Researcher: The target is a DUF465 domain-containing protein from Thermodesulfobacteriales: MDKELIRQYAEKNPEIRELFERHQSLERELENLLRRVYLTSEEEIRKKQIQKEKLALKDRIYALIKREGG

The starting design is a 92-residue minibinder: SNYLLVETKNGEEIKIDAENISTKELAEIFKEIAEKGEIKKVDFKGPGDIDAYQGDNYIFISSFEDAPAVFDLKTKEAITDPKAVKEIINNQ

Predicted starting complex, target first:
């Protein structure tokens, strides 16, 4: 499922929209961190927090889309 | 392109192409890697649908398109049963 189809679900479901917008914000922050050669200890902690939250958001969005497609 | 880097304890670095792969298939790839050498670190190296996060005991695998999966770092088992996966995620 590409991001365009997810955006169509987000237009119809405010919960999916909030989760997807949060995921996209975190993805941009992660991309910024991944461009760096060195991360401080605080940046490493933030990177791991972002990765964990992104996975939780993906899992939740998947569950909501499955419910609507059923 | 979306990919992951896996570092083993002997210092080997393995690149996994994460395009067009399911969460279940990625969990099985982690199992194959772990059978050859202990996984030390997993890093996500690009934007994309599939993603992995390494906790203390598990690697968590998620996707917008597939149900989540888990790789157990201790037992070296891929866990794909939805009930087992949900319980592990909720109890971490």
């Amino acid at each position: 499922m590409d991001k365009e189809l997810i955006r169509q679900y987000a237009e119809k479901n405010p919960e999916i929209r909030e989760l997807f917008e949060r995921h996209q914000s975190l993805e941009r922050e992660l991309e910024n961190l991944l461009r760096r050669v060195y991360l401080t200890s605080e940046e490493e902690i933030r990177k791991k927090q972002i990765q964990k939250e992104k996975l939780a958001l993906k899992d939740r969005i998947y569950a909501l889309i499955k419910r609507e497609g059923g | 392109s979306n990919y992951l880097l896996v570092e083993t304890k002997n210092g080997e670095e393995i690149k996994i192409d994460a395009e067009n792969i399911s969460t279940k298939e990625l969990a099985e790839i982690f199992k194959e890697i772990a059978e050859k050498g202990e996984i030390k670190k997993v890093d996500f190296k690009g934007p994309g649908d599939i993603d992995a996060y390494q906790g203390d005991n598990y690697i968590f695998i998620s996707s917008f398109e597939d149900a989540p999966a888990v790789f157990d770092l201790k037992t070296k088992e891929a866990i794909t049963d939805p009930k087992a996966v949900k319980e592990i995620i909720n109890n971490q």

Where do they meet?

Modeller: The binder's strands and loops lie against a helical target surface rich in lysines, including Lys47, Lys54 and Lys58, with greasy patches around Ile6, Phe20, Leu30 and Leu55. Every structure and effect here is computed by comparing predicted interfaces, and none is measured.

Researcher: Round one changes the binder's aspartate 51 to arginine and alanine 67 to isoleucine. Asp51 forms salt bridges with the target's Lys54 and Lys58, while Ala67 touches its Tyr62. What happens?

Modeller: Computed binding goes down sharply, and the binder cannot be placed reliably. Arginine probably repels the lysines that aspartate attracts, though isoleucine may contribute. The start remains the working design.

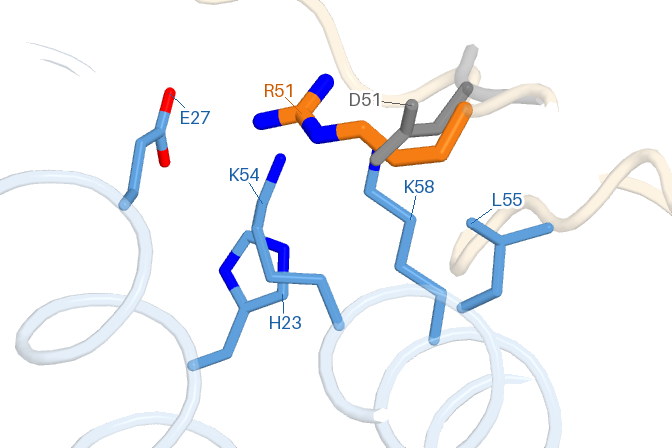
Aspartate 51 to arginine near the target's Lys54 and Lys58, with the old side chain gray, the new one orange and target residues blue. The close-ups each come from a single predicted structure, whose polar contacts are dashed; only those that persist from model to model count as bonds in the text.

Researcher: What about phenylalanine 44 to arginine with phenylalanine 64 to leucine? Phe44 rests on the target's Leu30, and Phe64 on its Ile6, Phe20, His23, Lys58 and Ile61.

Modeller: The pair is predicted to strengthen binding and becomes the working design. Arg44 forms a salt bridge with the target's Glu27 and lies against Leu34, though near the like-charged Lys54. Leu64 nestles against Lys3, Ile6 and His23, its backbone hydrogen bonding to Tyr62. The pose shifts, and the binder's Asp51 trades its Lys54 salt bridge for a hydrogen bond to the target's Gln51. Charge pairing and a smaller greasy side chain may both help.

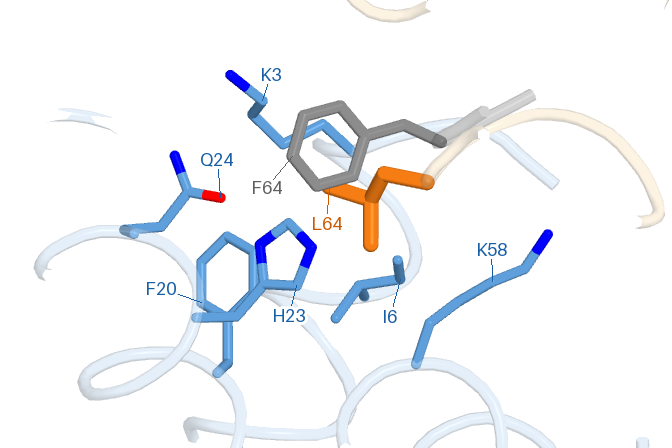
Phenylalanine 64 to leucine among the target's Lys3, Ile6, Phe20 and His23.

Researcher: Next come arginine 44 to aspartate, leucine 64 to histidine and glutamate 65 to asparagine. Besides the contacts just described, Glu65 touches the target's Asp2.

Modeller: That gives a large predicted loss, with no dependable pose. Aspartate would face the target's negative Glu27, and histidine brings polarity to a greasy patch. Either could be responsible.

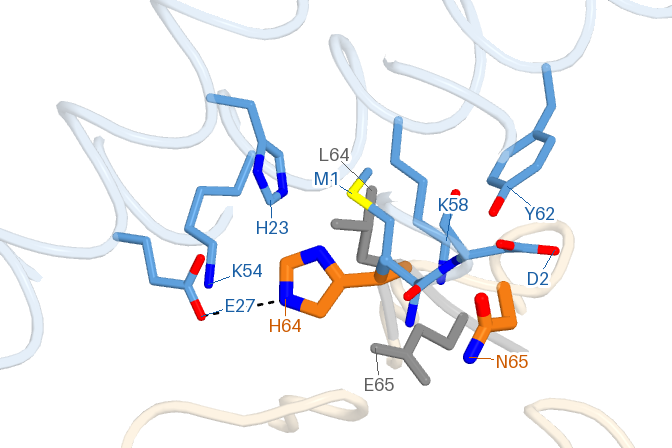
Leucine 64 to histidine and glutamate 65 to asparagine, with the target's Met1, Asp2, His23 and Tyr62.

Researcher: And aspartate 49 to glutamate with alanine 67 to proline? Asp49 now has no lasting contact, and Ala67 only grazes the target's Lys58.

Modeller: This is expected to be a weaker binder, so neither mutation stays. Glu49 gains a salt bridge to the target's Lys3, and Pro67 still grazes Lys58, but the binder's Ser62 leaves the target's Leu55. The lost packing may outweigh the new charge pair.

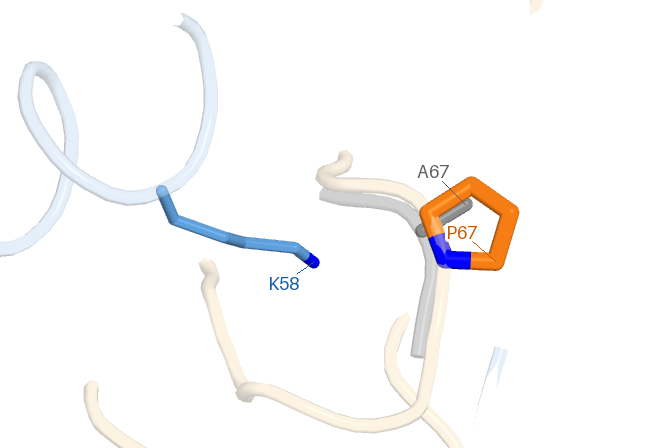
Alanine 67 to proline beside the target's Lys58.

Researcher: Round five takes alanine 52 to phenylalanine and serine 62 to leucine. Ala52 brushes the target's Gln51, and Ser62 sits against its Leu55.

Modeller: Predicted binding falls steeply, and the placement becomes uncertain. Both mutations add bulk to strands lying close to the target, so crowding is plausible.

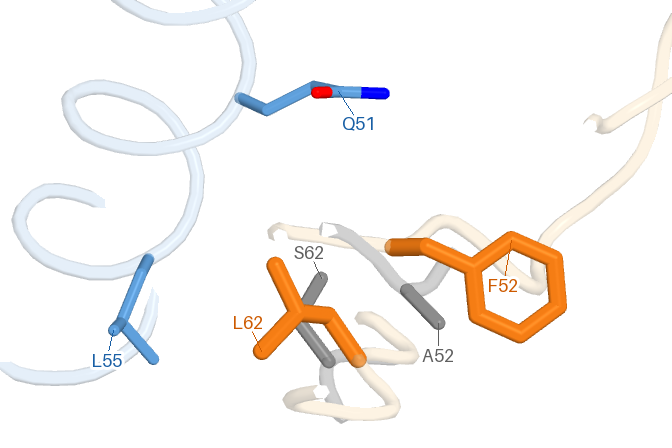
Serine 62 to leucine and alanine 52 to phenylalanine, near the target's Gln51 and Leu55.

Researcher: How about aspartate 51 to lysine, aspartate 66 to glutamine and glutamine 92 to aspartate? These residues meet the target's Gln51, Lys58 and Lys52, respectively.

Modeller: The trio is predicted to weaken binding greatly and yields no trustworthy pose. A positive charge near the target's Lys54 is again suspect, though the mutations cannot be separated.

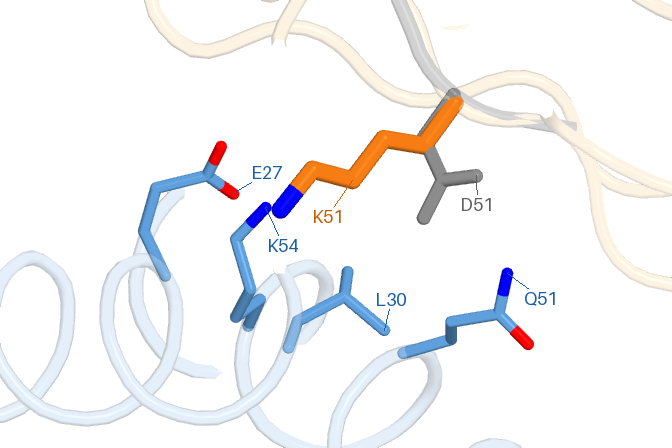
Aspartate 51 to lysine near the target's Glu27, Gln51 and Lys54.

Researcher: Now arginine 44 to serine, glutamate 65 to asparagine and proline 82 to aspartate. Arg44 pairs with the target's Glu27, Glu65 touches its Asp2, and Pro82 has no regular partner.

Modeller: Computed binding drops heavily, with the pose in doubt. Serine has neither the charge for the target's Glu27 nor the reach for Leu34, which may explain part of it.

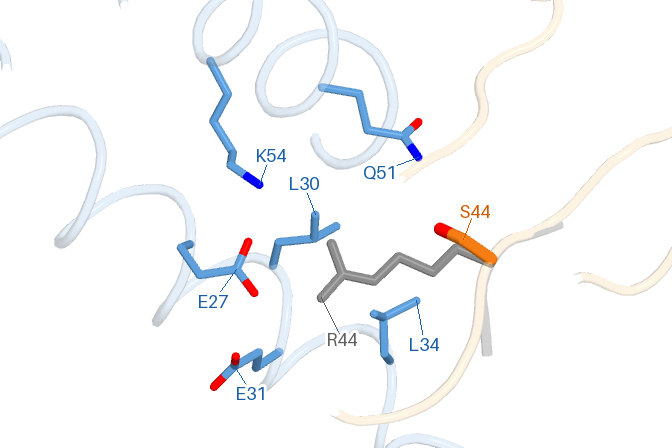
Arginine 44 to serine near the target's Glu27, Leu30 and Leu34.

Researcher: What of aspartate 51 to glutamate with serine 63 to lysine? Asp51 hydrogen bonds to the target's Gln51, and Ser63's backbone to its Lys58.

Modeller: It is a predicted loss. Both hydrogen bonds survive, and Glu51 reaches the target's Lys54, but it also approaches the negative Glu27. That repulsion, or the binder's Ser62 again slipping off Leu55, may cancel the salt bridge.

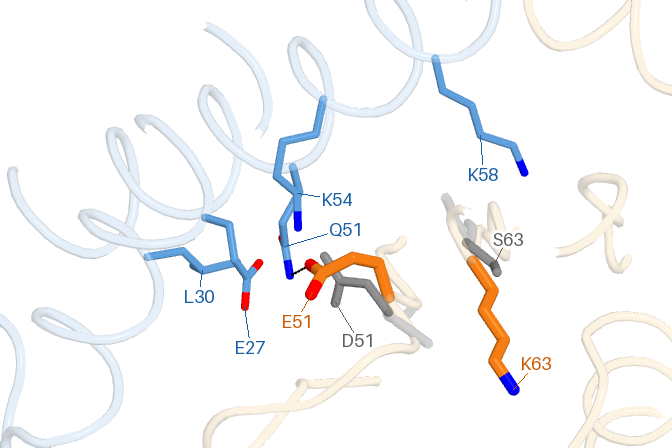
Aspartate 51 to glutamate and serine 63 to lysine, with the target's Glu27, Gln51, Lys54 and Lys58.

Researcher: Round nine brings leucine 64 to threonine, isoleucine 89 to leucine and glutamine 92 to glutamate. The old residues lie against the target's Ile6 patch, Leu55 and Lys52, respectively.

Modeller: A much weaker binder is expected, and no convincing pose emerges. Threonine may be too short and polar for the patch, although the other mutations could matter too.

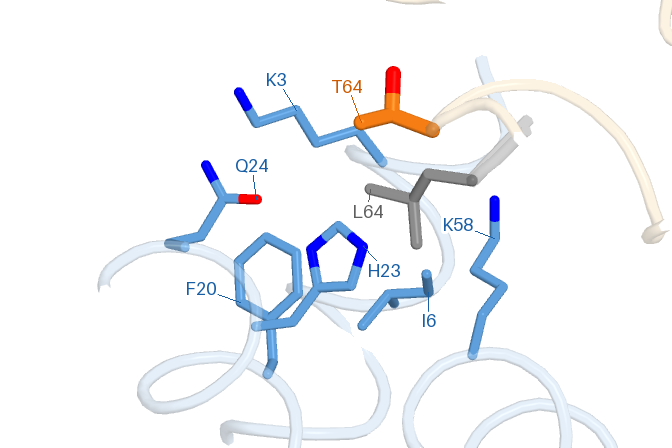
Leucine 64 to threonine near the target's Lys3, Ile6 and His23.

Researcher: Then alanine 67 to proline with proline 68 to alanine? Both lightly touch the target's Lys58, and Pro68 also its Leu55.

Modeller: Computed binding goes up, making this the working design. Those contacts stay faint, but the binder's Glu65 gains hydrogen bonds to the backbone of the target's Met1 and Lys3, despite nearing the negative Asp2. Moving the rigid proline may reshape the loop favorably. Pro67 also features in round four's predicted loss, so its companion mutation seems to matter.

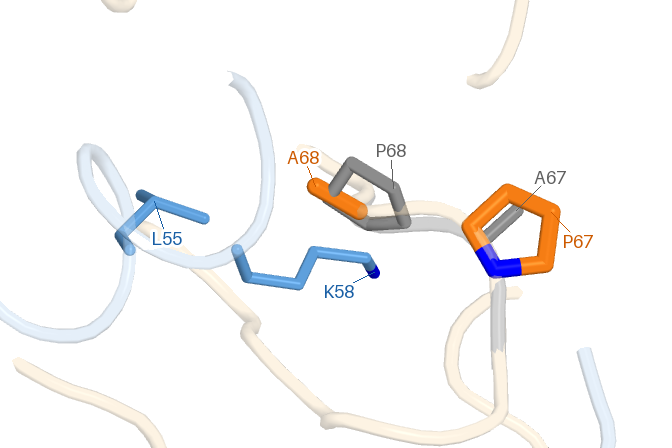
Proline 68 to alanine and alanine 67 to proline, beside the target's Leu55 and Lys58.

Researcher: What about arginine 44 to glutamate and leucine 64 to isoleucine? Arg44 still holds the target's Glu27, and Leu64 its Lys3, Ile6 and His23.

Modeller: The predicted loss is large, without a reliable pose. Glutamate would turn attraction to the target's Glu27 into repulsion. Isoleucine branches nearer the backbone and might fit less well, but its own effect is unknown.

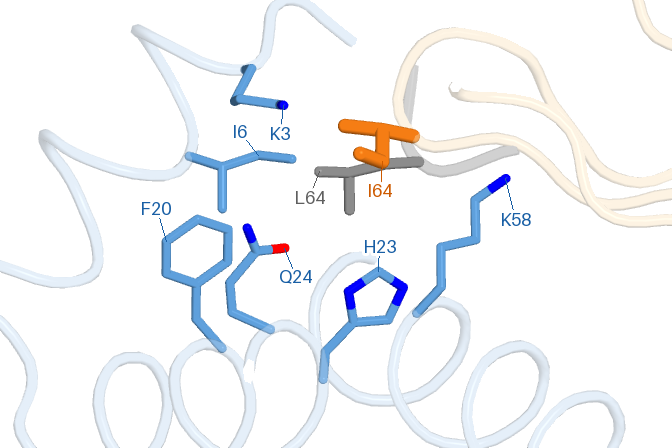
Leucine 64 to isoleucine near the target's Lys3, Ile6 and His23.

Researcher: Next are threonine 23 to proline, glutamate 35 to lysine and alanine 52 to serine. Only Ala52 reaches the target, just brushing its Gln51.

Modeller: This is expected to be a stronger binder, and all three enter the working design. Ser52 makes a backbone hydrogen bond to the target's Gln51, perhaps helped by staying small. The binder's Glu65 settles against Asp2 but loses a bond to Tyr62, and its Tyr53 leaves Leu55. Pro23 and Lys35 have no steady target contacts, so any contribution from them is unexplained.

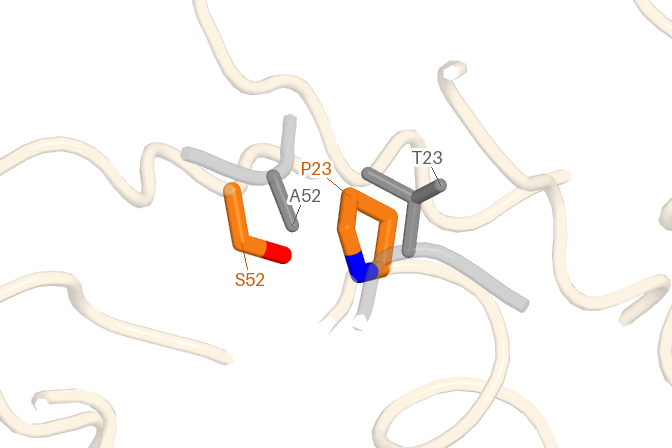
Alanine 52 to serine and threonine 23 to proline, with no target residue close enough to draw.

Researcher: And aspartate 43 to serine with glutamate 65 to lysine? Asp43 skims the target's Lys47, while Glu65 lies along its Met1, Asp2 and Lys3.

Modeller: Together they are predicted to weaken binding substantially. Ser43 has no lasting contact, and Lys65 keeps only the backbone bond to the target's Met1. Elsewhere some contacts form and others break. Glutamate's packing and its bond to Lys3's backbone may be worth more than escaping Asp2's charge.

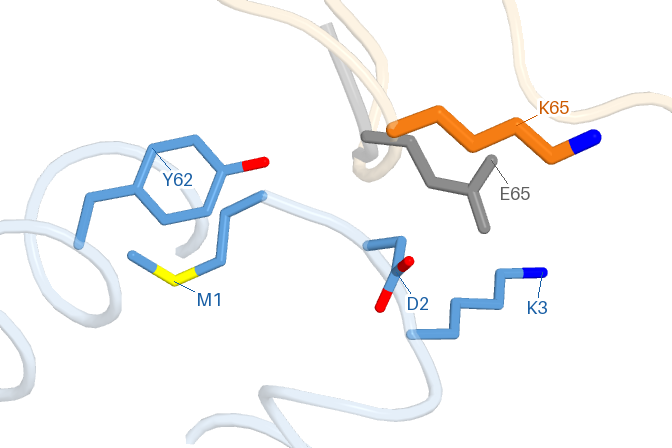
Glutamate 65 to lysine beside the target's Met1, Asp2 and Lys3.

Researcher: Round fourteen pairs aspartate 51 to tryptophan with leucine 64 to threonine. Asp51 bonds to the target's Gln51, and Leu64 covers its Ile6 patch.

Modeller: Computed binding plunges, and the pose is unresolved. Tryptophan probably crowds a polar spot, while threonine may again leave the patch underfilled.

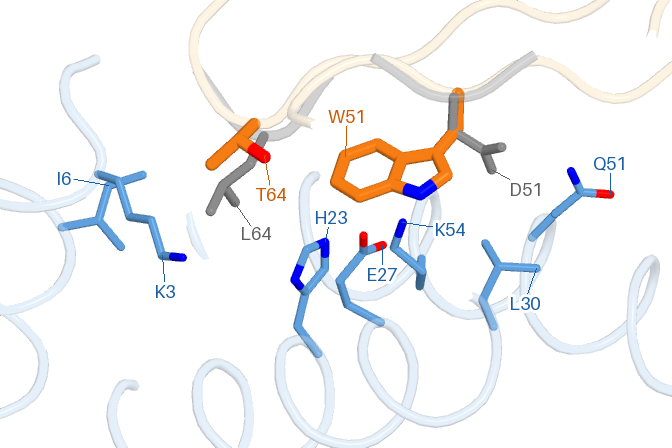
Leucine 64 to threonine and aspartate 51 to tryptophan, with the target's Ile6, His23, Gln51 and Lys54.

Researcher: How about aspartate 51 to glutamate with glutamate 65 to isoleucine? They start out hydrogen bonded to the target's Gln51 and its chain's opening residues, respectively.

Modeller: That is a large predicted loss. Glu51 again gains the target's Lys54 while nearing Glu27. Ile65 touches Met1 and Asp2 but makes neither hydrogen bond, suggesting that packing alone is insufficient there.

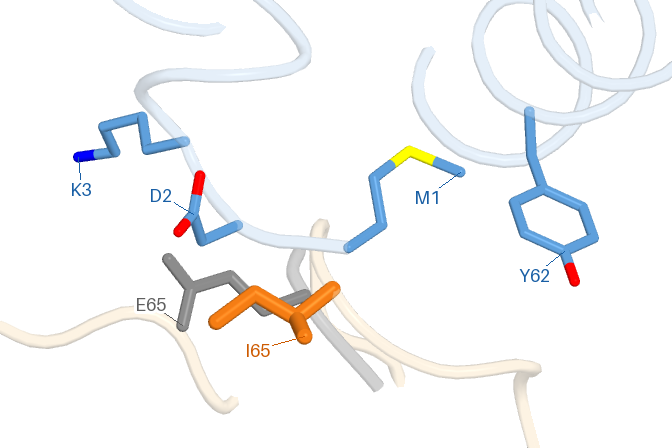
Glutamate 65 to isoleucine beside the target's Met1, Asp2 and Lys3.

Researcher: And alanine 18 to valine, glycine 48 to serine and asparagine 90 to serine? Only Gly48 meets the target, faintly, at Glu27 and Glu31.

Modeller: Predicted binding goes down markedly. Ser48 grazes only Glu27. The binder's Arg44 gains the target's Leu30, and its Asp51 pairs with Lys54 while nearing Glu27. These contacts don't clearly explain the drop, though the loop may need glycine's flexibility.

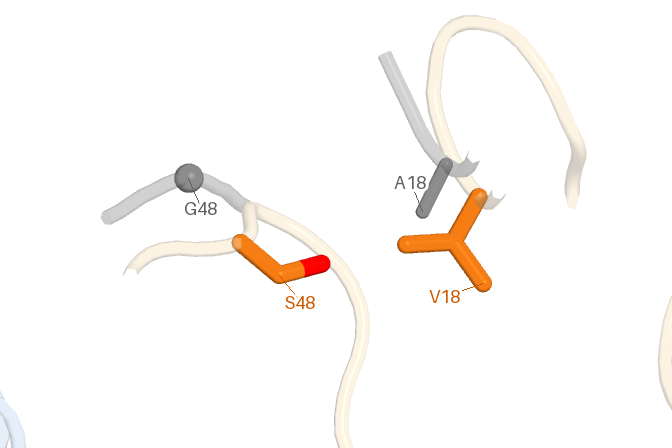
Glycine 48 to serine and alanine 18 to valine, with no target residue close enough to draw.

Researcher: Which design comes out best?

Modeller: The working design from round twelve, with a confidently modelled interface and far stronger predicted binding than the start. It carries Pro23, Lys35, Arg44, Ser52, Leu64, Pro67 and Ala68: SNYLLVETKNGEEIKIDAENISPKELAEIFKEIAKKGEIKKVDRKGPGDIDSYQGDNYIFISSLEDPAAVFDLKTKEAITDPKAVKEIINNQ

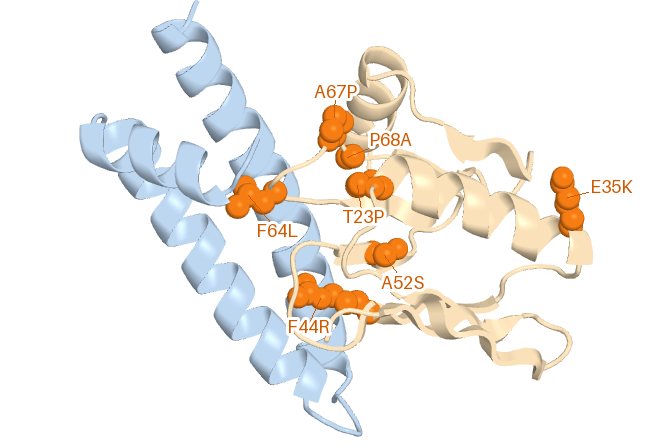
The final complex, target pale blue and binder pale orange, with side chains that differ from the start as orange spheres.

Researcher: So what does this target want?

Modeller: The predictions favor a long, positive side chain at binder position 44 for the target's Glu27 and Leu34, and leucine at 64 for its Ile6 patch. They favor a short aspartate at 51 for the target's Gln51, and glutamate at 65 along its Met1 to Lys3. Small residues suit binder positions 52 and 62, and proline at 67 with alanine at 68 suits the loop whose backbone bonds to the target's Lys58 and Tyr62.

They disfavor acids at binder position 44, longer or positive side chains at 51, polar residues at 64 and added bulk at 52 and 62. Since mutations always come in groups, each preference is an inference, and an extra salt bridge does not guarantee a predicted gain.